A histidine on a loop of the target, glyoxalase, marked one edge of the site, and a strand surface rich in aromatic and charged side chains lay beside it. The binder was a nanobody, numbered here sequentially and not by an antibody scheme. All structures and effects on binding were computed, not measured.

Target sequence: MSTDGIQGFCVETRNYGATAAFWRSFGFRAVLETDHGSGQWQHPAGGPYVFIVERHDGDPRTYPVLGVPDAAAFSPAREPDFAQPFTPQHWGVTQAFVRDPDGRYVSLEAPLPEGAGAGHGGHGGPSGASAHQGSGHHA

Starting nanobody: QLQLVESGGGLVQAGGSLRLSCTASGSTDSMGWFRQGPGKEREFVAVIFGSEGKTYYVDSVKGRFTISRDNAKNTLYLQMNSLKSEDTAVYYCAAHELPRDPDQYWGKGTRVTVSS

Folding the sequences together gives this model.
């Protein structure tokens, strides 16, 4: 099995506050909000999260976020159309984007592997930041 | 539409060094280097984020490669030291204009060949 299913959805918006109020009105609650127009929202009944992110260019999109247990061992039944290979992100995951047959984005997120980035001069141990190398161990 | 132009590729002996450059036509949030070796899929090499300059590297290049950027020139660099034959690839510059934006822009690539 190549994924852990849907962890959440990314919901782009032109107005974070208005969109957050919309999701709150259906019982979602913020578990994380940034000072730059984004936040993760969860429903107390459980289920996938909604990550709201403010974006002003183009039409706002909604796309699912799939969990991947191990980016290096990722082996889907069919080779996906990668828009972006697994790339470390400063919020603690390694993330890829793929396109479905209609060109819609799907986000793939995996845990960063052990060993912090070289910006800290070697192995980062319990560094507090989740800044780990992503991508396969293929070399 | 964001344009990225790489330069600095070439032929180098194992153990040698090269510096790659990539100039962006506008502002970027993150910039990175990817590479595609013969018969392989494109893989992540290094990324640098604009807000704090935080960097990440694939394990096989740690300690040998250094990513940096010059925001005044909209230019990304990759200093490649102690080059090995397995570093032979086309190196691609990539960037996102906005945080968390799935739209990624790519350059045309610059070829690096490491001879033994």
């Amino acid at each position: 099995m190549s994924t852990d299913g849907i962890q959440g959805f990314c919901v782009e918006t032109r107005n974070y506050g208005a969109t957050a109020a919309f999701w709150r009105s259906f019982g979602f609650r913020a578990v994380l909000e940034t000072d730059h127009g984004s936040g993760q929202w969860q429903h107390p009944a459980g289920g996938p999260y909604v990550f709201i992110v403010e974006r002003h260019d183009g039409d706002p999109r909604t796309y699912p976020v799939l969990g991947v247990p191990d980016a290096a061992a990722f082996s889907p039944a069919r080779e996906p159309d990668f828009a972006q290979p697994f790339t470390p992100q400063h919020w603690g995951v390694t993330q890829a984007f793929v396109r479905d047959p209609d060109g819609r984005y799907v986000s793939l997120e995996a845990p960063l592997p052990e060993g912090a980035g070289a910006g800290h001069g070697g192995h980062g141990g319990p560094s507090g930041a989740s800044a780990h190398q992503g991508s396969g161990h293929h070399a | 539409q964001l344009q990225l132009v790489e330069s600095g590729g070439g032929l180098v002996q194992a153990g040698g060094s090269l510096r790659l450059s990539c100039t962006a036509s506008g502002s970027t949030d993150s910039m990175g280097w990817f590479r595609q070796g013969p018969g392989k899929e494109r893989e992540f090499v290094a990324v640098i984020f604009g807000s704090e300059g935080k960097t990440y590297y694939v394990d096989s290049v740690k300690g040998r490669f250094t990513i940096s950027r010059d925001n005044a020139k909209n230019t990304l660099y990759l200093q490649m030291n102690s080059l090995k034959s397995e570093d032979t690839a086309v190196y691609y510059c990539a960037a996102h204009e906005l945080p968390r934006d799935p739209d990624q822009y790519w350059g045309k690539g610059t070829r690096v060949t490491v001879s033994s």

At the start, binder F49 and Y56 lay against that histidine, target H90, and its neighbours P88 and Q89. In the binder's CDR3 loop, R100 rested on target F51 and W91, P102 sat among target R61, Y63, F97 and Y105, and D101 and D103 formed salt bridges with target R55 and R61. All mutations were in the binder.

## Variant 1: positions 30 and 104

With S30->T and Q104->M, predicted affinity rose, and this became the running best. Methionine lay against target Q84 as glutamine had, while position 30 made no lasting contact either way. The binder shifted, but the contacts did not explain the gain.

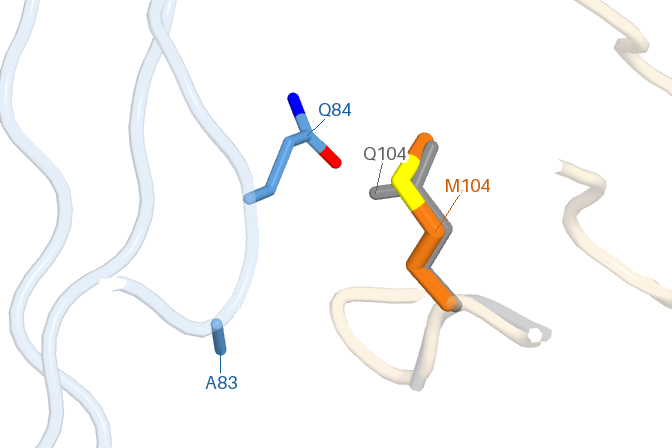
Q104->M beside target A83 and Q84, with the old side chain gray, the new one orange and target residues blue. These views use one predicted model apiece and draw its polar contacts as dashes; the description keeps to bonds found in a majority of the models.

## Variant 2: positions 103 and 104

D103->Y with M104->L ranked far worse and was dropped. The binder could no longer be placed reliably. Tyrosine lacks the charge that had paired D103 with target R55 and R61, a likely cause, although the leucine may have contributed.

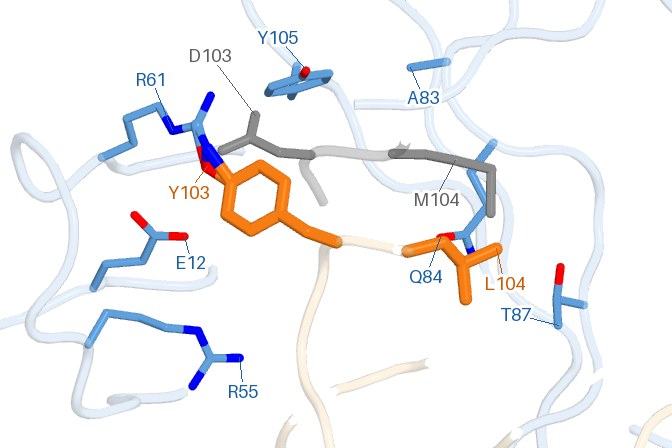
D103->Y and M104->L with target R55, R61, Q84 and Y105.

## Variant 3: positions 97 and 101

E97->K and D101->T were predicted to strengthen binding, and both were kept. Position 101 gave up its salt bridges to target R55 and R61, only grazing them and nearby residues, including E12 and V53. Position 97 had no steady partner before or after. Shedding negative charge near target E12 may have outweighed the lost bridges.

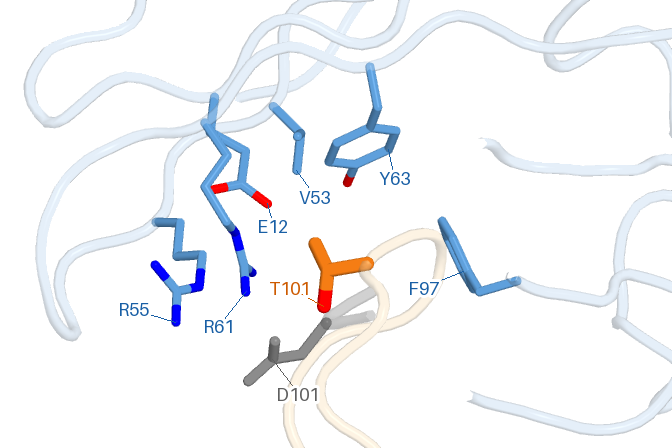
D101->T among target E12, V53, R55 and R61.

## Variant 4: positions 49 and 96

F49->S with H96->K ranked better and became the running best. Lysine preserved the hydrogen bond to target Q84 and added packing against it. Serine merely brushed target H90, where phenylalanine had covered P88 through H90, so that ring appeared dispensable.

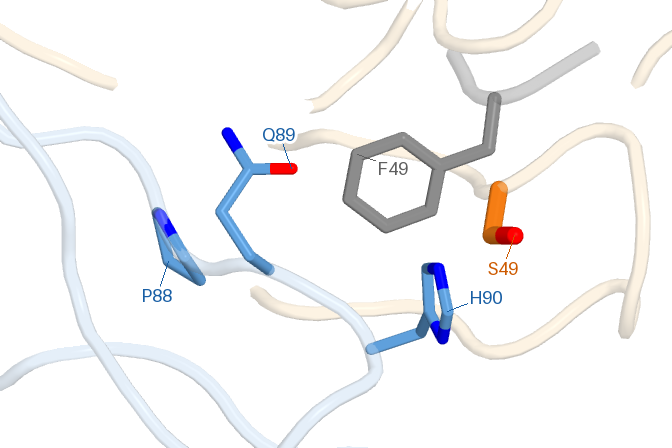
F49->S beside target P88, Q89 and H90.

## Variant 5: positions 96 and 101

Predicted affinity fell sharply with K96->G and T101->D, and neither was kept. No dependable bound arrangement emerged. Glycine removed the side chain that had engaged target Q84. Since earlier designs had accommodated D101, glycine was the stronger suspect.

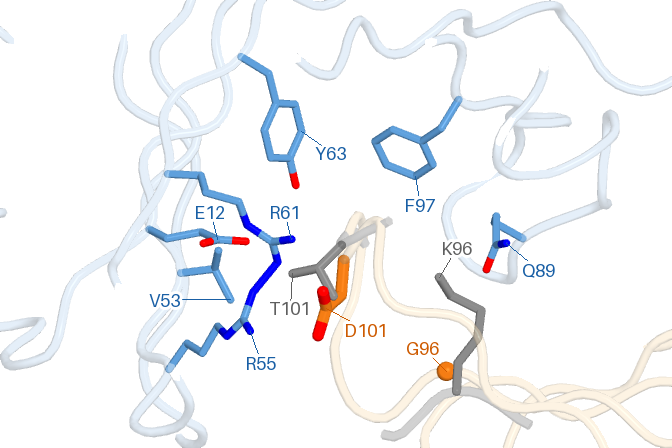
K96->G and T101->D with target E12, R55, R61 and Q89.

## Variant 6: positions 51 and 56

S51->D and Y56->R were predicted to impair binding and were discarded. Arginine still met target P88 and L112, and position 51 still lacked a regular partner. Those nonpolar target side chains plausibly suited an aromatic ring better than a charged group.

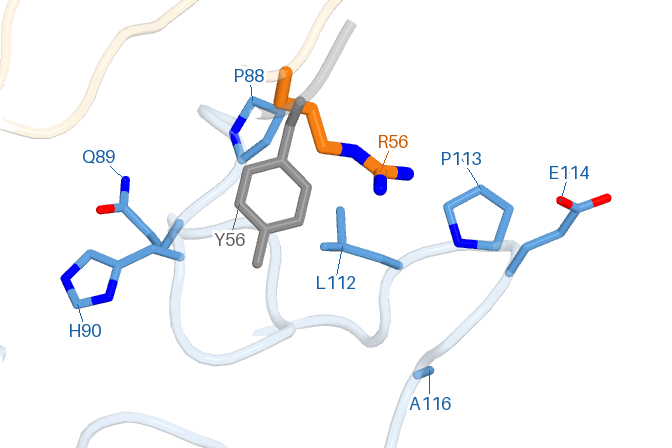
Y56->R near target P88, H90 and L112.

## Variant 7: positions 54 and 102

K54->H with P102->Q ranked far worse, leaving the running best unchanged. Position 54 lost its packing against target H90 and its hydrogen bond to that residue's backbone. Glutamine hydrogen-bonded to target R61, Y63 and Y105, but lost proline's packing against R61 and Y63. Either loss could have mattered.

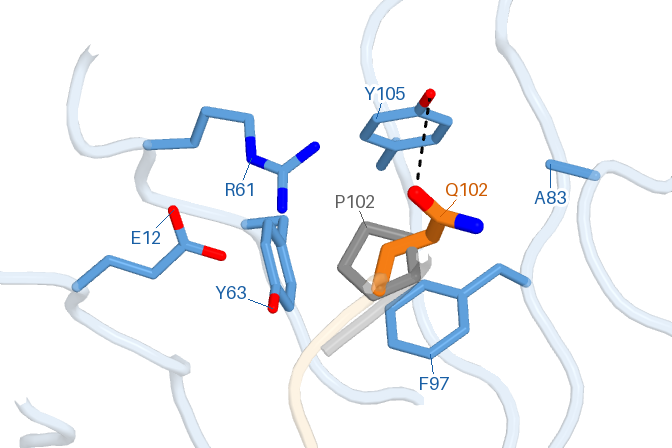
P102->Q among target R61, Y63, F97 and Y105.

## Variant 8: positions 49 and 96

S49->Y and K96->G were predicted to destabilize the complex severely and were rejected. The binder's placement became uncertain. Position 49, beside target H90, had held an aromatic ring before, so suspicion again fell on glycine, which offered target Q84 no side chain and may have loosened the loop.

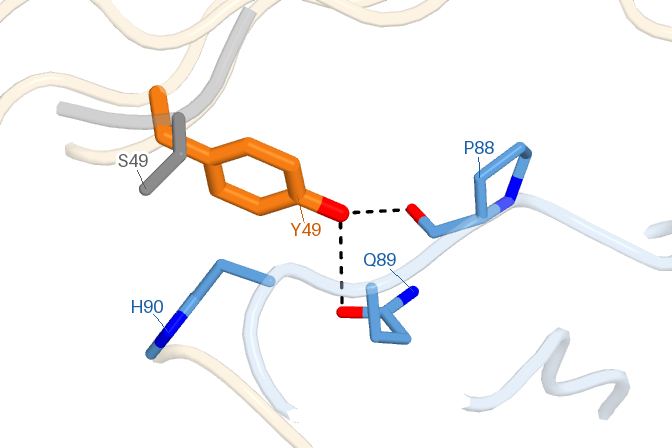
S49->Y with target P88, Q89 and H90.

## Variant 9: positions 100 and 102

After R100->N and P102->G, predicted affinity fell steeply, and the running best stood. No trustworthy complex was obtained. Asparagine probably lacked the reach to cover target F51 and W91, while glycine removed the rigid ring that had nestled against target Y63, F97 and Y105.

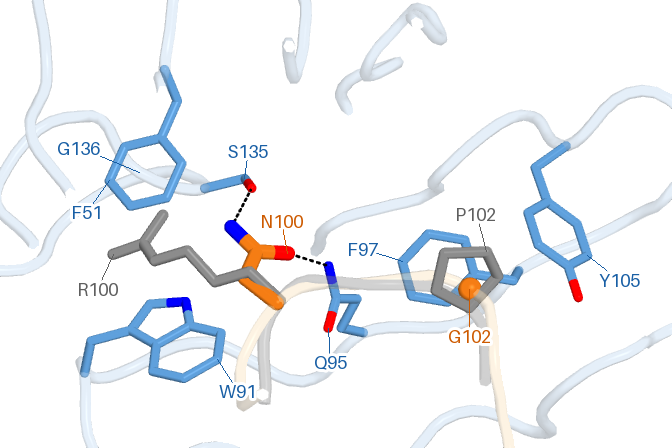
R100->N and P102->G with target F51, W91, F97 and Y105.

## Variant 10: positions 49 and 54

S49->R with K54->L ranked about the same and was not adopted. Leucine stayed against target H90 but lost lysine's hydrogen bond to its backbone. Arginine made fuller contact with H90 than serine had, and binder P99 joined it, so gains and losses may have cancelled.

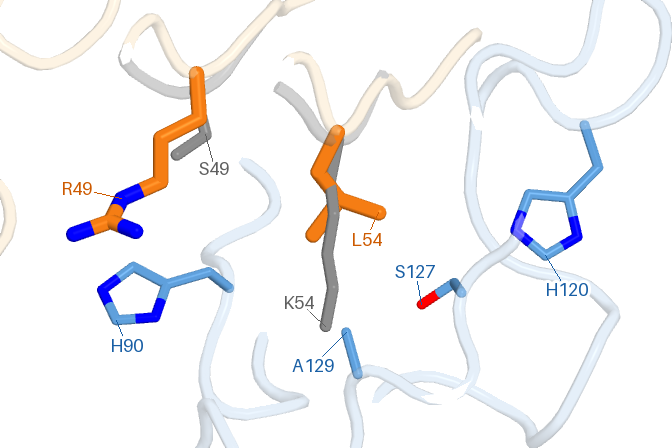
S49->R and K54->L near target H90, H120 and A129.

## Variant 11: positions 100 and 102

R100->K and P102->Q were predicted to weaken binding and were set aside. Lysine retained contact with target F51 and W91, adding a salt bridge to target E109 and a hydrogen bond to target Y49. Glutamine again traded packing against target R61 and Y63 for hydrogen bonds from its backbone. Extra polar contacts apparently could not replace the original fit.

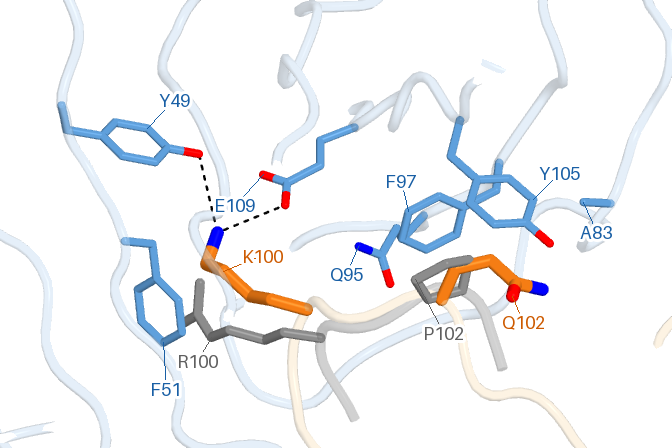
R100->K and P102->Q with target Y49, F51, F97, Y105 and E109.

## Variant 12: positions 52 and 101

E52->G with T101->G ranked worse and was dropped. Position 52 lost touch with target H90, and position 101 no longer grazed target V53. As the binder shifted, its F34 also left target P85. Lost surface and added flexibility were both plausible causes.

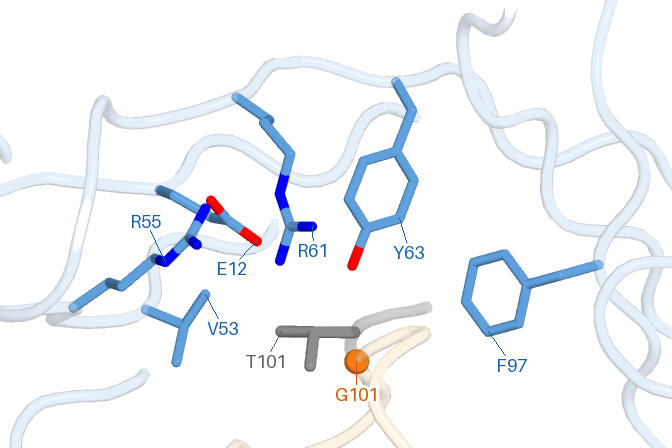
T101->G among target V53, R55, Y63 and F97.

## Variant 13: positions 56 and 103

Y56->R and D103->N were predicted to impair binding greatly, and neither was retained. Arginine remained against target P88 and L112. Asparagine removed a like charge near target E12, but replaced the salt bridges to target R55 and R61 with a hydrogen bond to R61. The setback exceeded that of variant 6, which shared Y56->R, suggesting that the charge at 103 mattered.

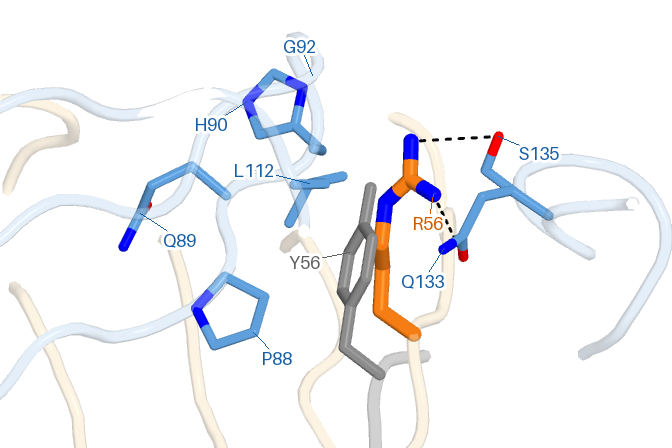
Y56->R near target P88, L112 and Q133.

## Variant 14: positions 51 and 96

S51->L and K96->T were predicted to stabilize the complex and were carried forward. Threonine only skimmed target Q84, losing the hydrogen bond, and leucine, like serine, found no steady partner. The gain may have come from the accompanying shift, which let binder D29 and T30 hydrogen-bond to target H90 and Q89, respectively.

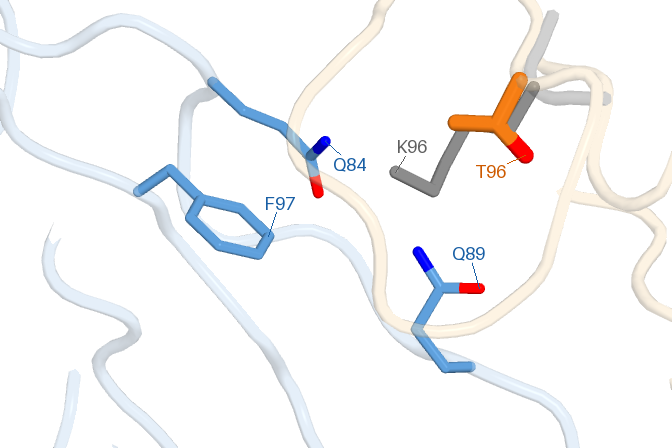
K96->T with target Q84, Q89 and F97.

## Variant 15: positions 101 and 104

T101->Y with M104->F ranked far worse and was discarded. Tyrosine lay against target E12 and R55, giving up threonine's contact with target V53 and its backbone hydrogen bond to target Q84. Phenylalanine kept target Q84 but exchanged T87 for P85. The rings may have been too bulky for the loop to seat as before.

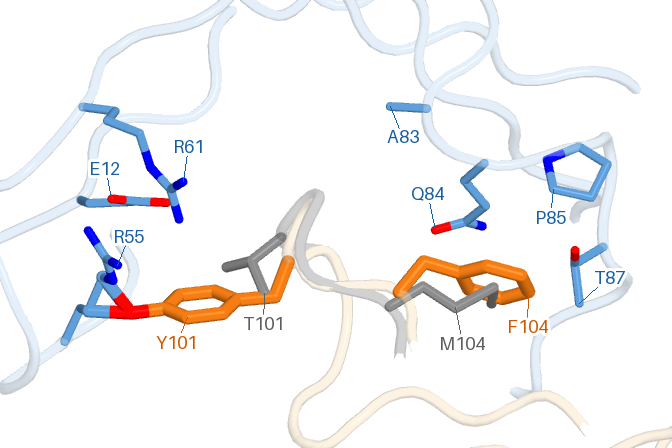
T101->Y and M104->F with target E12, R55, Q84, P85 and T87.

## What the predictions favored

The best design overall was variant 14, which ranked far better than the start and had a confidently predicted interface. It differed from the start by S30->T, F49->S, S51->L, H96->T, E97->K, D101->T and Q104->M.

Final nanobody: QLQLVESGGGLVQAGGSLRLSCTASGSTDTMGWFRQGPGKEREFVAVISGLEGKTYYVDSVKGRFTISRDNAKNTLYLQMNSLKSEDTAVYYCAATKLPRTPDMYWGKGTRVTVSS

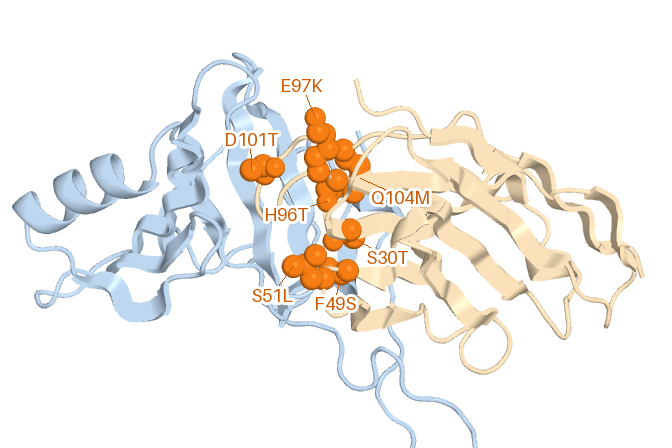
The whole final complex, with the target pale blue, the binder pale orange and side chains that differ from the start as orange spheres.

Because mutations came in pairs, each positional preference remained an inference. The predictions favored a CDR3 core with a long arginine at 100 against target F51 and W91, a proline at 102 among target Y63, F97 and Y105, and an acidic side chain at 103 facing target R55 and R61. Around it, they favored compact, neutral threonines at 96 and 101 and a flexible methionine at 104.

Along target P88 to H90, the preferred binder offered an aromatic Y56 and hydrogen bonds from D29, T30, S49 and K54. The predictions argued against glycine in place of CDR3 side chains, arginine at 56, bulky rings at 101 and 104 together, and giving up either the proline at 102 or the negative charge at 103.